# Reshaping a Small Protein Binder, One Swap at a Time

The target is a putative pre-16S rRNA nuclease from Alphaproteobacteria, possibly a single domain of it. The binder is a designed miniprotein of 89 residues. The structures and the binding outcomes below all come from a structure prediction model; none has been measured.

Target sequence: MRQTLSPGDRVIGIDFGDRKIGLAISDGLRTVASPIETLVRGKRFADDVPRLREVFAERDVKAIVLGWPLQMDGTPGPRCQATIAFARNLRTLAGIDLPTLLWDERLTSSMVEKFLIGEMDMTRGKRRKIVDQMAAVVILQSALDAL

Starting binder sequence: QLIKDFDFDKEDFEDLESNPYDLYLMDIKVGDKTLWANIIPVENPEEKKAYILLDSDDDGLSKFSPEQIEKIIEILEEILEENGIERIR

Predicted starting complex, target first:
Amino acid sequence: MRQTLSPGDRVIGIDFGDRKIGLAISDGLRTVASPIETLVRGKRFADDVPRLREVFAERDVKAIVLGWPLQMDGTPGPRCQATIAFARNLRTLAGIDLPTLLWDERLTSSMVEKFLIGEMDMTRGKRRKIVDQMAAVVILQSALDAL
Amino acid sequence: QLIKDFDFDKEDFEDLESNPYDLYLMDIKVGDKTLWANIIPVENPEEKKAYILLDSDDDGLSKFSPEQIEKIIEILEEILEENGIERIR
Repeated sequence: MRQTLSPGDRVIGIDFGDRKIGLAISDGLRTVASPIETLVRGKRFADDVPRLREVFAERDVKAIVLGWPLQMDGTPGPRCQATIAFARNLRTLAGIDLPTLLWDERLTSSMVEKFLIGEMDMTRGKRRKIVDQMAAVVILQSALDAL
Repeated sequence: QLIKDFDFDKEDFEDLESNPYDLYLMDIKVGDKTLWANIIPVENPEEKKAYILLDSDDDGLSKFSPEQIEKIIEILEEILEENGIERIR
């Protein structure tokens, strides 16, 4: 993402999961990531298009940081294939054709889960929900810090 | 019981052949338990190939027997084949 972003342009971070799409947004200075929402996926990508378009339009988004879920040994697997399909569907089905940076997700969920175990007494289901909500923020914040 | 190990709407697959790029997510009910299946197309749509990725809440897939999981995959694979799509392992 070497570009063409102007002052005030904002970036969306996306965690595309098996059942949910996590969304995070940068501030106008692109220094801090914060959560937007977690969408529960519909049966098909087309079911999610209206809400995705709304989220992007409301925030005048100019670029995407999309999680890249490499396996622990550093190789792509089925989740990376799903991520590729999602990125393609954003362009071709939702009409969201923005510069997209793929960001390595390895250990993101484990790091958040380890933090939650050490900080809170929570059920397994509650921990999973919090991990899902934080993943997009961690993905986006990590990219903002490195750029 | 075994014949009704899982429940999903066959209409969920009606447009699969004409939309090979689309991502499918479906809930599958097995008794009182639920899992979901992602049908994930390969990057090149002309290959007409897809992955099946199963997952569930809580303890994940461990709450289902290996026989149940294998049967679910077999039926999903048959549905994919009916729509001209080969499953990738």

The starting design lays a helix, a loop and a small sheet against a target surface rich in arginine and lysine. On its first helix, Asp12 and Asp15 form salt bridges with the target's Lys43 and Arg44. In the loop that follows, Leu23 sits among the target's Phe16, Ala85 and Phe86. On the first strand, Leu25 packs against Arg19 and Arg41 of the target, while Asp27 pairs with Arg19. On the second, Ile40 rests on the target's Gln81 and Ala82.

Each step tries one or more swaps on the best design so far, called the reference. Swaps are kept only if the new design ranks above it.

## 1. Aspartate 22 to glutamate, valine 42 to glycine

Both positions are in binder loops. Asp22 hydrogen-bonds to the backbone of the target's Phe45, and Val42 makes only slight contact with the target's Gln81.

The pair is predicted to bind much more tightly, so both swaps carry forward into a new reference. Glu22 now forms a salt bridge with the target's Arg44, bonds to the backbone of Phe45 and Ala46, and packs against Phe45 and Leu93. The backbone of Gly42 bonds to Arg88. Glutamate's extra length probably helps it combine these contacts, though the two swaps are not tested apart.

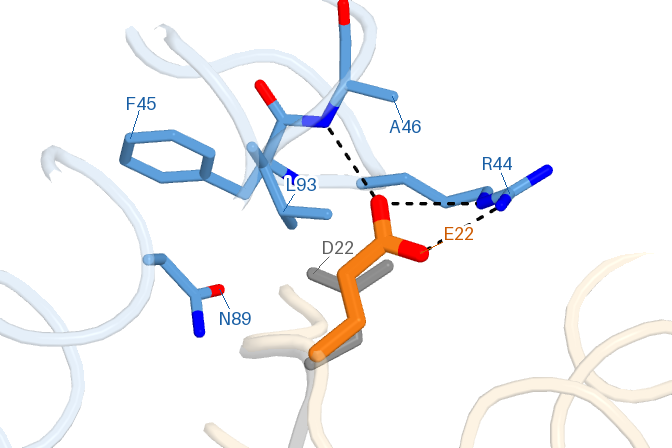
Aspartate 22 to glutamate, with the old side chain in gray, the new one in orange, and the target's Arg44, Phe45, Ala46, Asn89 and Leu93 in blue. In every panel, a dashed line is a polar contact in that particular model; the discussion ignores those that don't recur across predictions.

## 2. Glutamate 22 to tyrosine, leucine 23 to arginine, aspartate 55 to tyrosine

Glu22 holds the target's Arg44 and the Phe45 backbone. Leu23 is surrounded by the target's Phe16, Phe45, Ala85 and Phe86, and its backbone bonds to Phe45 and Asn89. Asp55, on the third strand, packs against the target's Asp18 despite their like charges.

This triple ranks far lower, and the reference stands. The model does not settle on a reliable placement for the variant, so its new contacts cannot be read. A charged arginine is likely a poor substitute for leucine among nonpolar side chains, but the share of each swap is unknown.

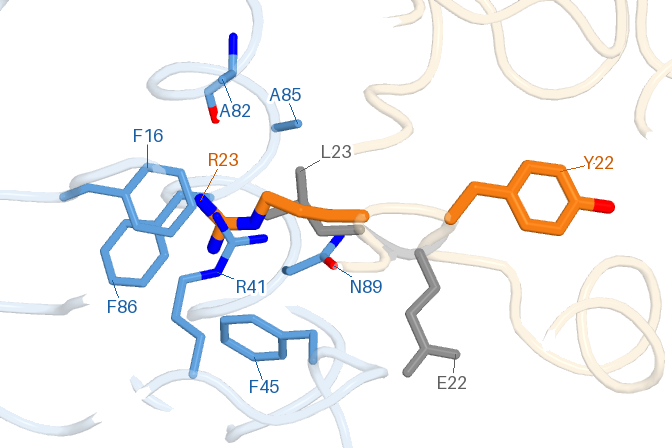
Leucine 23 to arginine and glutamate 22 to tyrosine, laid onto the earlier design's pose near the target's Phe16, Arg41, Phe45, Ala82, Ala85, Phe86 and Asn89.

## 3. Glutamate 22 to aspartate, glycine 42 to methionine

Here Glu22 returns to the starting residue, giving up a side chain that touches the target's Arg44, Phe45 and Leu93. Gly42 contributes a backbone bond to Arg88.

The predicted effect is strongly negative, and the reference is unchanged. Asp22 keeps the salt bridge with Arg44 but loses its other contacts, and Leu23 no longer packs against Phe45. Met42 has no lasting contact, although the backbone of neighboring Glu43 picks up a bond to Arg88. Aspartate's shorter side chain may explain part of the loss.

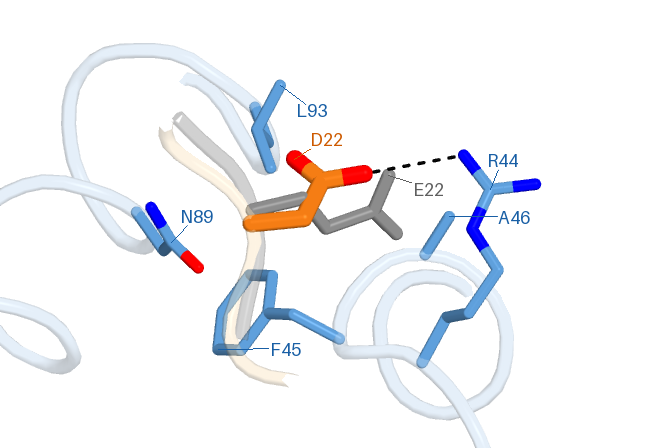
Glutamate 22 to aspartate, beside the target's Arg44, Phe45, Ala46, Asn89 and Leu93.

## 4. Leucine 25 to phenylalanine, isoleucine 40 to asparagine

Leu25 packs against the target's Arg19 and Arg41 and shares a backbone-to-backbone bond with Lys43. Ile40, one strand over, covers Gln81 and Ala82.

Together these swaps are predicted to impair binding, and neither is kept. Phe25 retains the backbone bond and Arg19 but exchanges Arg41 for Asp18. Asn40 touches only Ala82. A polar asparagine probably suits that nonpolar contact less well, though the pair leaves the blame shared.

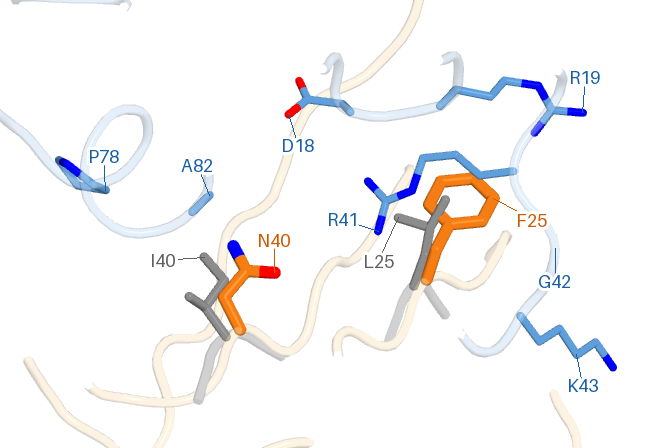
Leucine 25 to phenylalanine and isoleucine 40 to asparagine, with the target's Asp18, Arg19, Arg41, Gly42, Lys43, Pro78 and Ala82.

## 5. Glutamate 22 to histidine, aspartate 27 to threonine, asparagine 38 to arginine

All three reference residues deal with target arginines: Glu22 with Arg44, Asp27 with Arg19 through a salt bridge, and Asn38 with Arg41 through a hydrogen bond.

The variant is predicted to bind far more weakly, so the reference stays. Its placement is too uncertain for contacts to be described. The swaps remove two negative charges and add a positive one beside arginines, which likely works against attraction here.

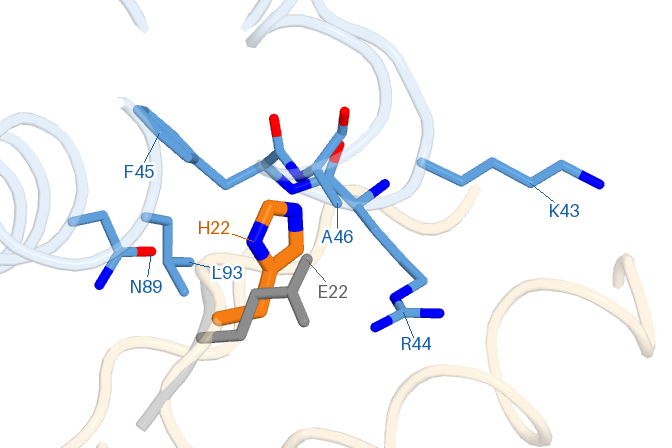
Glutamate 22 to histidine, laid onto the earlier design's pose near the target's Lys43, Arg44, Phe45, Ala46, Asn89 and Leu93.

## 6. Leucine 23 to alanine, asparagine 38 to alanine

Leu23 fills the space between the target's Phe16, Phe45, Ala85 and Phe86. Asn38 bonds to Arg41.

Binding is predicted to suffer badly, and both swaps are dropped. Again the model gives no dependable position for the variant. Alanine is nonpolar but small, so it probably cannot cover the same surface as leucine; the loss of Asn38 may add to the damage.

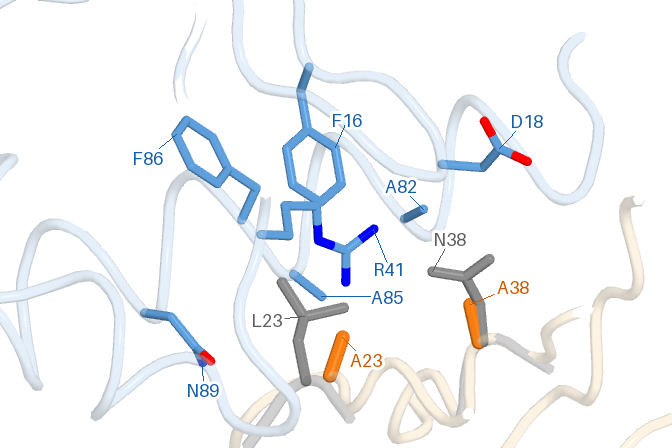
Leucine 23 to alanine and asparagine 38 to alanine, laid onto the earlier design's pose near the target's Phe16, Asp18, Arg41, Ala82, Ala85, Phe86 and Asn89.

## 7. Glutamate 22 to aspartate, tyrosine 24 to leucine

Glu22 is shortened once more, this time alongside Tyr24, a first-strand residue that packs against the target's Arg44.

The result ranks far below the reference, which remains in place. Asp22 again keeps only its salt bridge with Arg44, and Leu23 again loses Phe45. Leu24 makes only slight contact with Lys43 and Arg44, while Tyr51 gains contact with Pro78. Losing tyrosine's larger aromatic surface beside Arg44 may contribute, but the swaps are not separated.

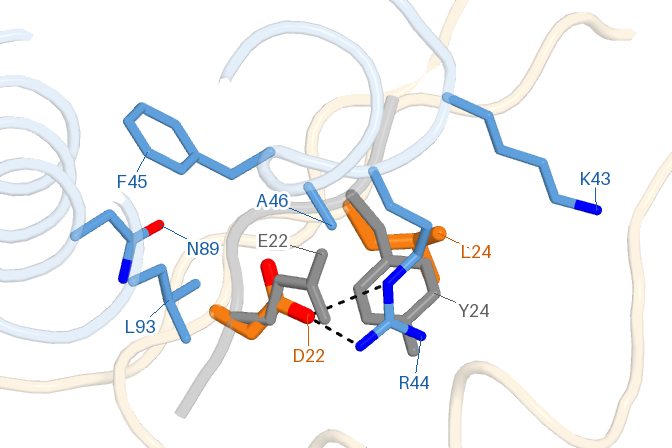
Glutamate 22 to aspartate and tyrosine 24 to leucine, near the target's Lys43, Arg44, Phe45, Ala46, Asn89 and Leu93.

## 8. Leucine 25 to asparagine, isoleucine 40 to valine

Leu25 offers a nonpolar side chain to the target's Arg19 and Arg41, and Ile40 does the same for Gln81 and Ala82.

The predicted effect is negative, and the reference holds. Asn25 keeps the backbone bond to Lys43, but its side chain packs against nothing. Val40 preserves both of isoleucine's contacts. Elsewhere, Glu22 loses its salt bridge with Arg44. The small, polar asparagine is a plausible cause, as it gives up leucine's packing.

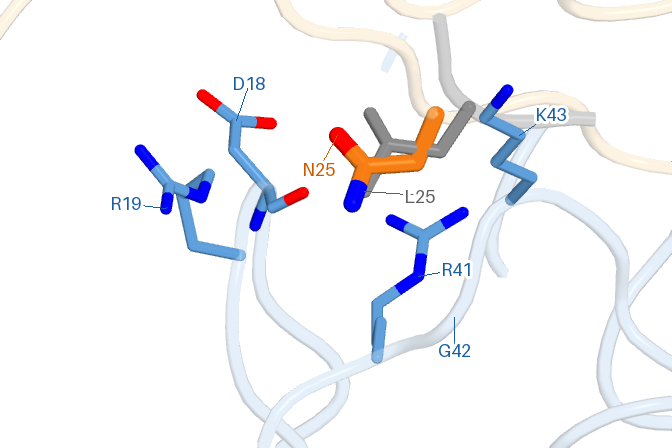
Leucine 25 to asparagine, beside the target's Asp18, Arg19, Arg41, Gly42 and Lys43.

## 9. Leucine 25 to tyrosine, glutamate 43 to isoleucine

Leu25 makes the contacts already described. Glu43, in a loop, lies at the margin of the interface, with slight contact to the target's Gln81, Ile84 and Arg88.

This design ranks lower, and neither swap survives. Tyr25 keeps every contact leucine had and adds Asp18, so the contacts at this position do not explain the result. Away from it, Gly42 loses its backbone bond to Arg88 and Asp55 stops packing against Asp18. Removing the negative charge of Glu43 near Arg88 may matter.

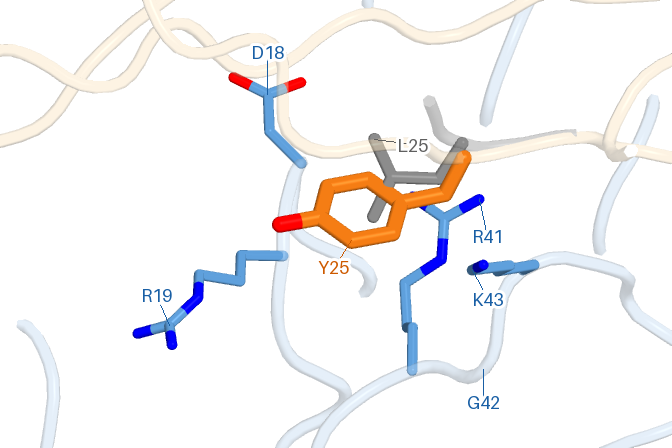
Leucine 25 to tyrosine, beside the target's Asp18, Arg19, Arg41, Gly42 and Lys43.

## 10. Leucine 25 to isoleucine, isoleucine 40 to arginine

The first swap exchanges one nonpolar side chain for another of similar size next to the target's Arg19 and Arg41. The second puts a long, charged side chain where Ile40 covers Gln81 and Ala82.

Binding is predicted to be far weaker, and the reference stays. No trustworthy arrangement emerges, so new contacts are unknown. Arginine's charge is the more drastic change and the likelier problem, but this step cannot prove it.

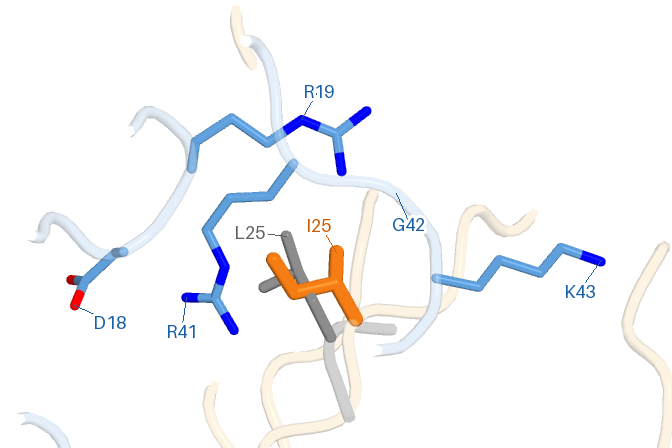
Leucine 25 to isoleucine, beside the target's Asp18, Arg19, Arg41, Gly42 and Lys43.

## 11. Leucine 23 to glutamate, tyrosine 51 to tryptophan

Leu23 is packed among the target's phenylalanines, while Tyr51, on the third strand, lies against Gln81.

The pair is predicted to impair binding severely, leaving the reference as it was. Glu23 does gain salt bridges with the target's Arg41 and Arg79, and Trp51 adds contact with Pro78. However, Leu23's packing and backbone bonds are gone, and Asn38 no longer bonds to Arg41. The new charge pairs probably do not repay the lost nonpolar contact.

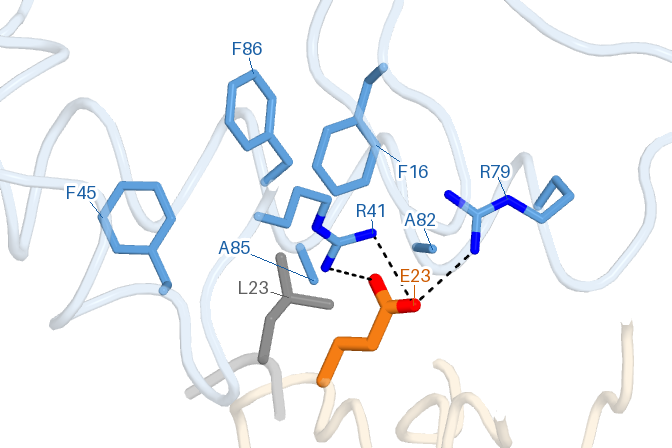
Leucine 23 to glutamate, near the target's Phe16, Arg41, Phe45, Arg79, Ala82, Ala85 and Phe86.

## 12. Tyrosine 21 to glutamate, leucine 25 to isoleucine, serine 62 to glutamate

Tyr21 packs against the target's Leu93, and its backbone bonds to Asn89. Leu25 holds its usual place by Arg19 and Arg41. Ser62 has no lasting contact with the target.

The triple is predicted to improve binding, and all three swaps enter the new reference. Glu21 keeps both of tyrosine's contacts, Ile25 keeps leucine's and also packs against Lys43, and Glu62 still touches nothing steadily. Added negative charge may suit this basic surface, but no single swap can claim the gain.

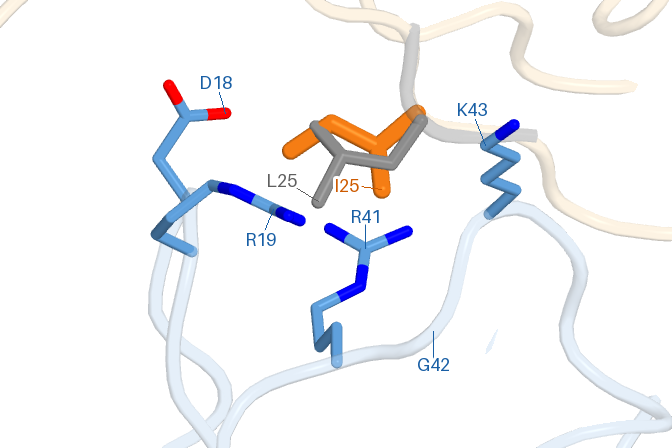
Leucine 25 to isoleucine, beside the target's Asp18, Arg19, Arg41, Gly42 and Lys43.

## 13. Isoleucine 25 to glutamine, isoleucine 40 to methionine

Ile25 packs against the target's Arg19, Arg41 and Lys43. Ile40 still covers Gln81 and Ala82.

The variant is predicted to bind more weakly, and the reference remains. Gln25 gains hydrogen bonds to the backbone of Arg41 and Gly42 but loses packing against Arg19 and Lys43. Met40 retains only Ala82. The extra polar contacts perhaps fail to offset the lost packing.

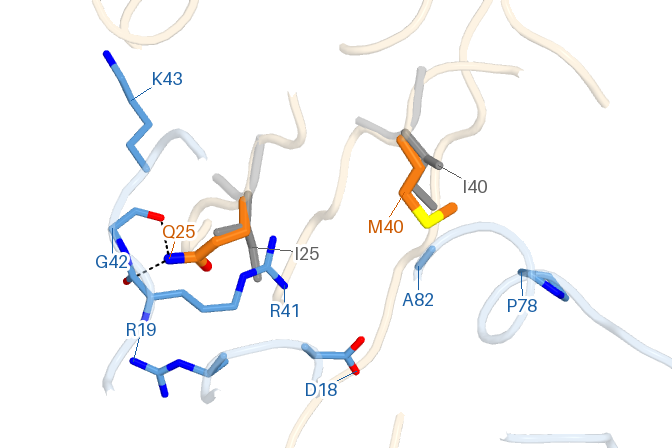
Isoleucine 25 to glutamine and isoleucine 40 to methionine, with the target's Asp18, Arg19, Arg41, Gly42, Lys43, Pro78 and Ala82.

## 14. Isoleucine 28 to leucine, aspartate 58 to glutamate

Ile28, on the first strand, has no lasting contact with the target. Asp58, in a loop, packs against Arg128.

The predicted effect is positive, and both swaps join the reference. Yet Leu28 still touches nothing steadily, Glu58 loses Arg128, and Ile25 loses Lys43. The contacts therefore do not explain the improvement.

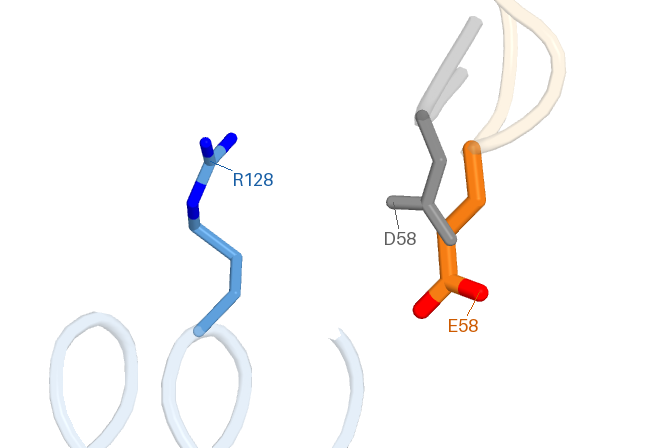
Aspartate 58 to glutamate, beside the target's Arg128.

## 15. Asparagine 19 to aspartate, glutamate 21 to tyrosine

Asn19 makes slight contact with the target's Arg44. Glu21 packs against Leu93, with a backbone bond to Asn89.

This pair ranks far lower, and the reference is kept. Asp19 shifts its slight contact to Leu93. Tyr21 keeps the backbone bond but packs against Arg88 instead of Leu93. Losing the negative charge at position 21 may hurt near these arginines, though the swaps are tested only together.

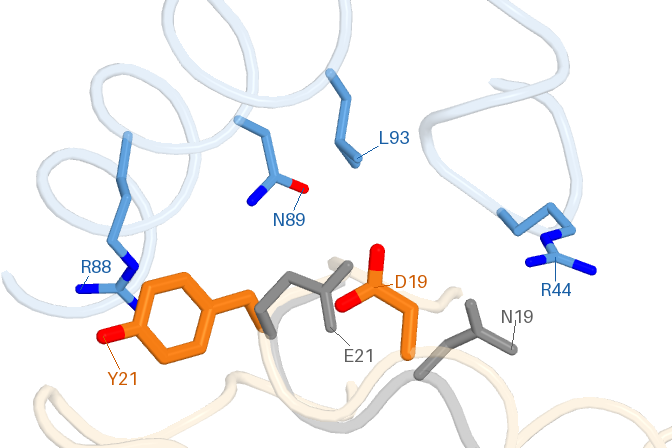
Glutamate 21 to tyrosine and asparagine 19 to aspartate, near the target's Arg44, Arg88, Asn89 and Leu93.

## 16. Leucine 2 to asparagine, aspartate 27 to glutamate

Leu2 lies away from the target. Asp27 forms a salt bridge with Arg19.

The design is predicted to bind less well, so the reference stands. Asn2 still has no lasting contact. Glu27 loses the salt bridge despite keeping the same charge, while Ile25 regains Lys43. The longer side chain probably fits this pairing less well, though a contribution from position 2 is not excluded.

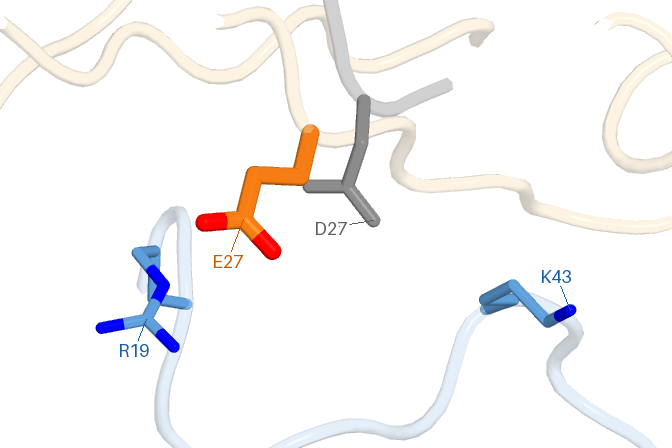
Aspartate 27 to glutamate, beside the target's Arg19 and Lys43.

## The final design

The reference from step 14 is the best design overall, and it ranks far above the starting one. It carries Glu21, Glu22, Ile25, Leu28, Gly42, Glu58 and Glu62.

Final binder sequence: QLIKDFDFDKEDFEDLESNPEELYIMDLKVGDKTLWANIIPGENPEEKKAYILLDSDEDGLEKFSPEQIEKIIEILEEILEENGIERIR

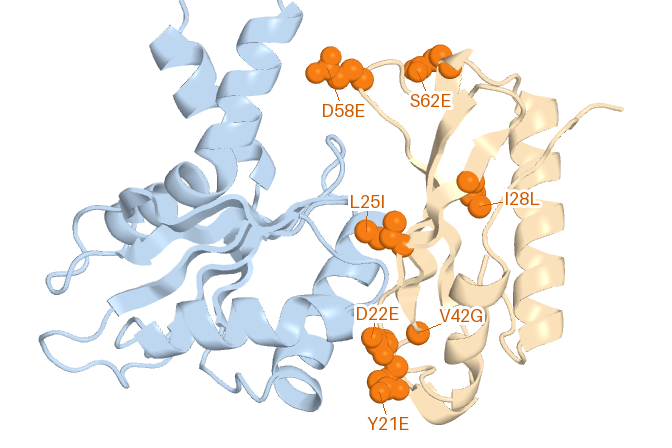
The whole final complex, with the target in pale blue, the binder in pale orange, and the side chains that differ from the start as orange spheres.

## What this target wants from a binder

The predictions favor a nonpolar anchor surrounded by well-placed negative charge. Leucine at position 23 is the anchor, set among the target's Phe16, Phe45, Ala85 and Phe86. Alanine, arginine and glutamate there all appear in designs that rank far lower, always with other swaps.

At position 22, glutamate is favored for reaching Arg44, the Phe45 backbone and Leu93 together; aspartate, tyrosine and histidine all accompany large losses. Aspartate 27 suits Arg19, and neither threonine nor the longer glutamate does well in its place. Asp12 and Asp15 also pair with Lys43 and Arg44, although neither is varied. Glutamate at 21 looks preferable to tyrosine, with the same caution about combined swaps.

Positions 25 and 40 call for compact nonpolar side chains. Isoleucine at 25 belongs to the best design, while phenylalanine, tyrosine, asparagine and glutamine appear only in weaker ones. Isoleucine at 40 is never bettered, but even the similar valine is tried only beside a doubtful partner. Tyr24 and Asn38, which meet Arg44 and Arg41, are best left alone on present evidence.

What to avoid is positive charge facing the target's arginines, polar or undersized replacements for the nonpolar anchor, and the assumption that a new contact always pays. Some predicted gains, such as that of step 14, have no visible cause at the interface.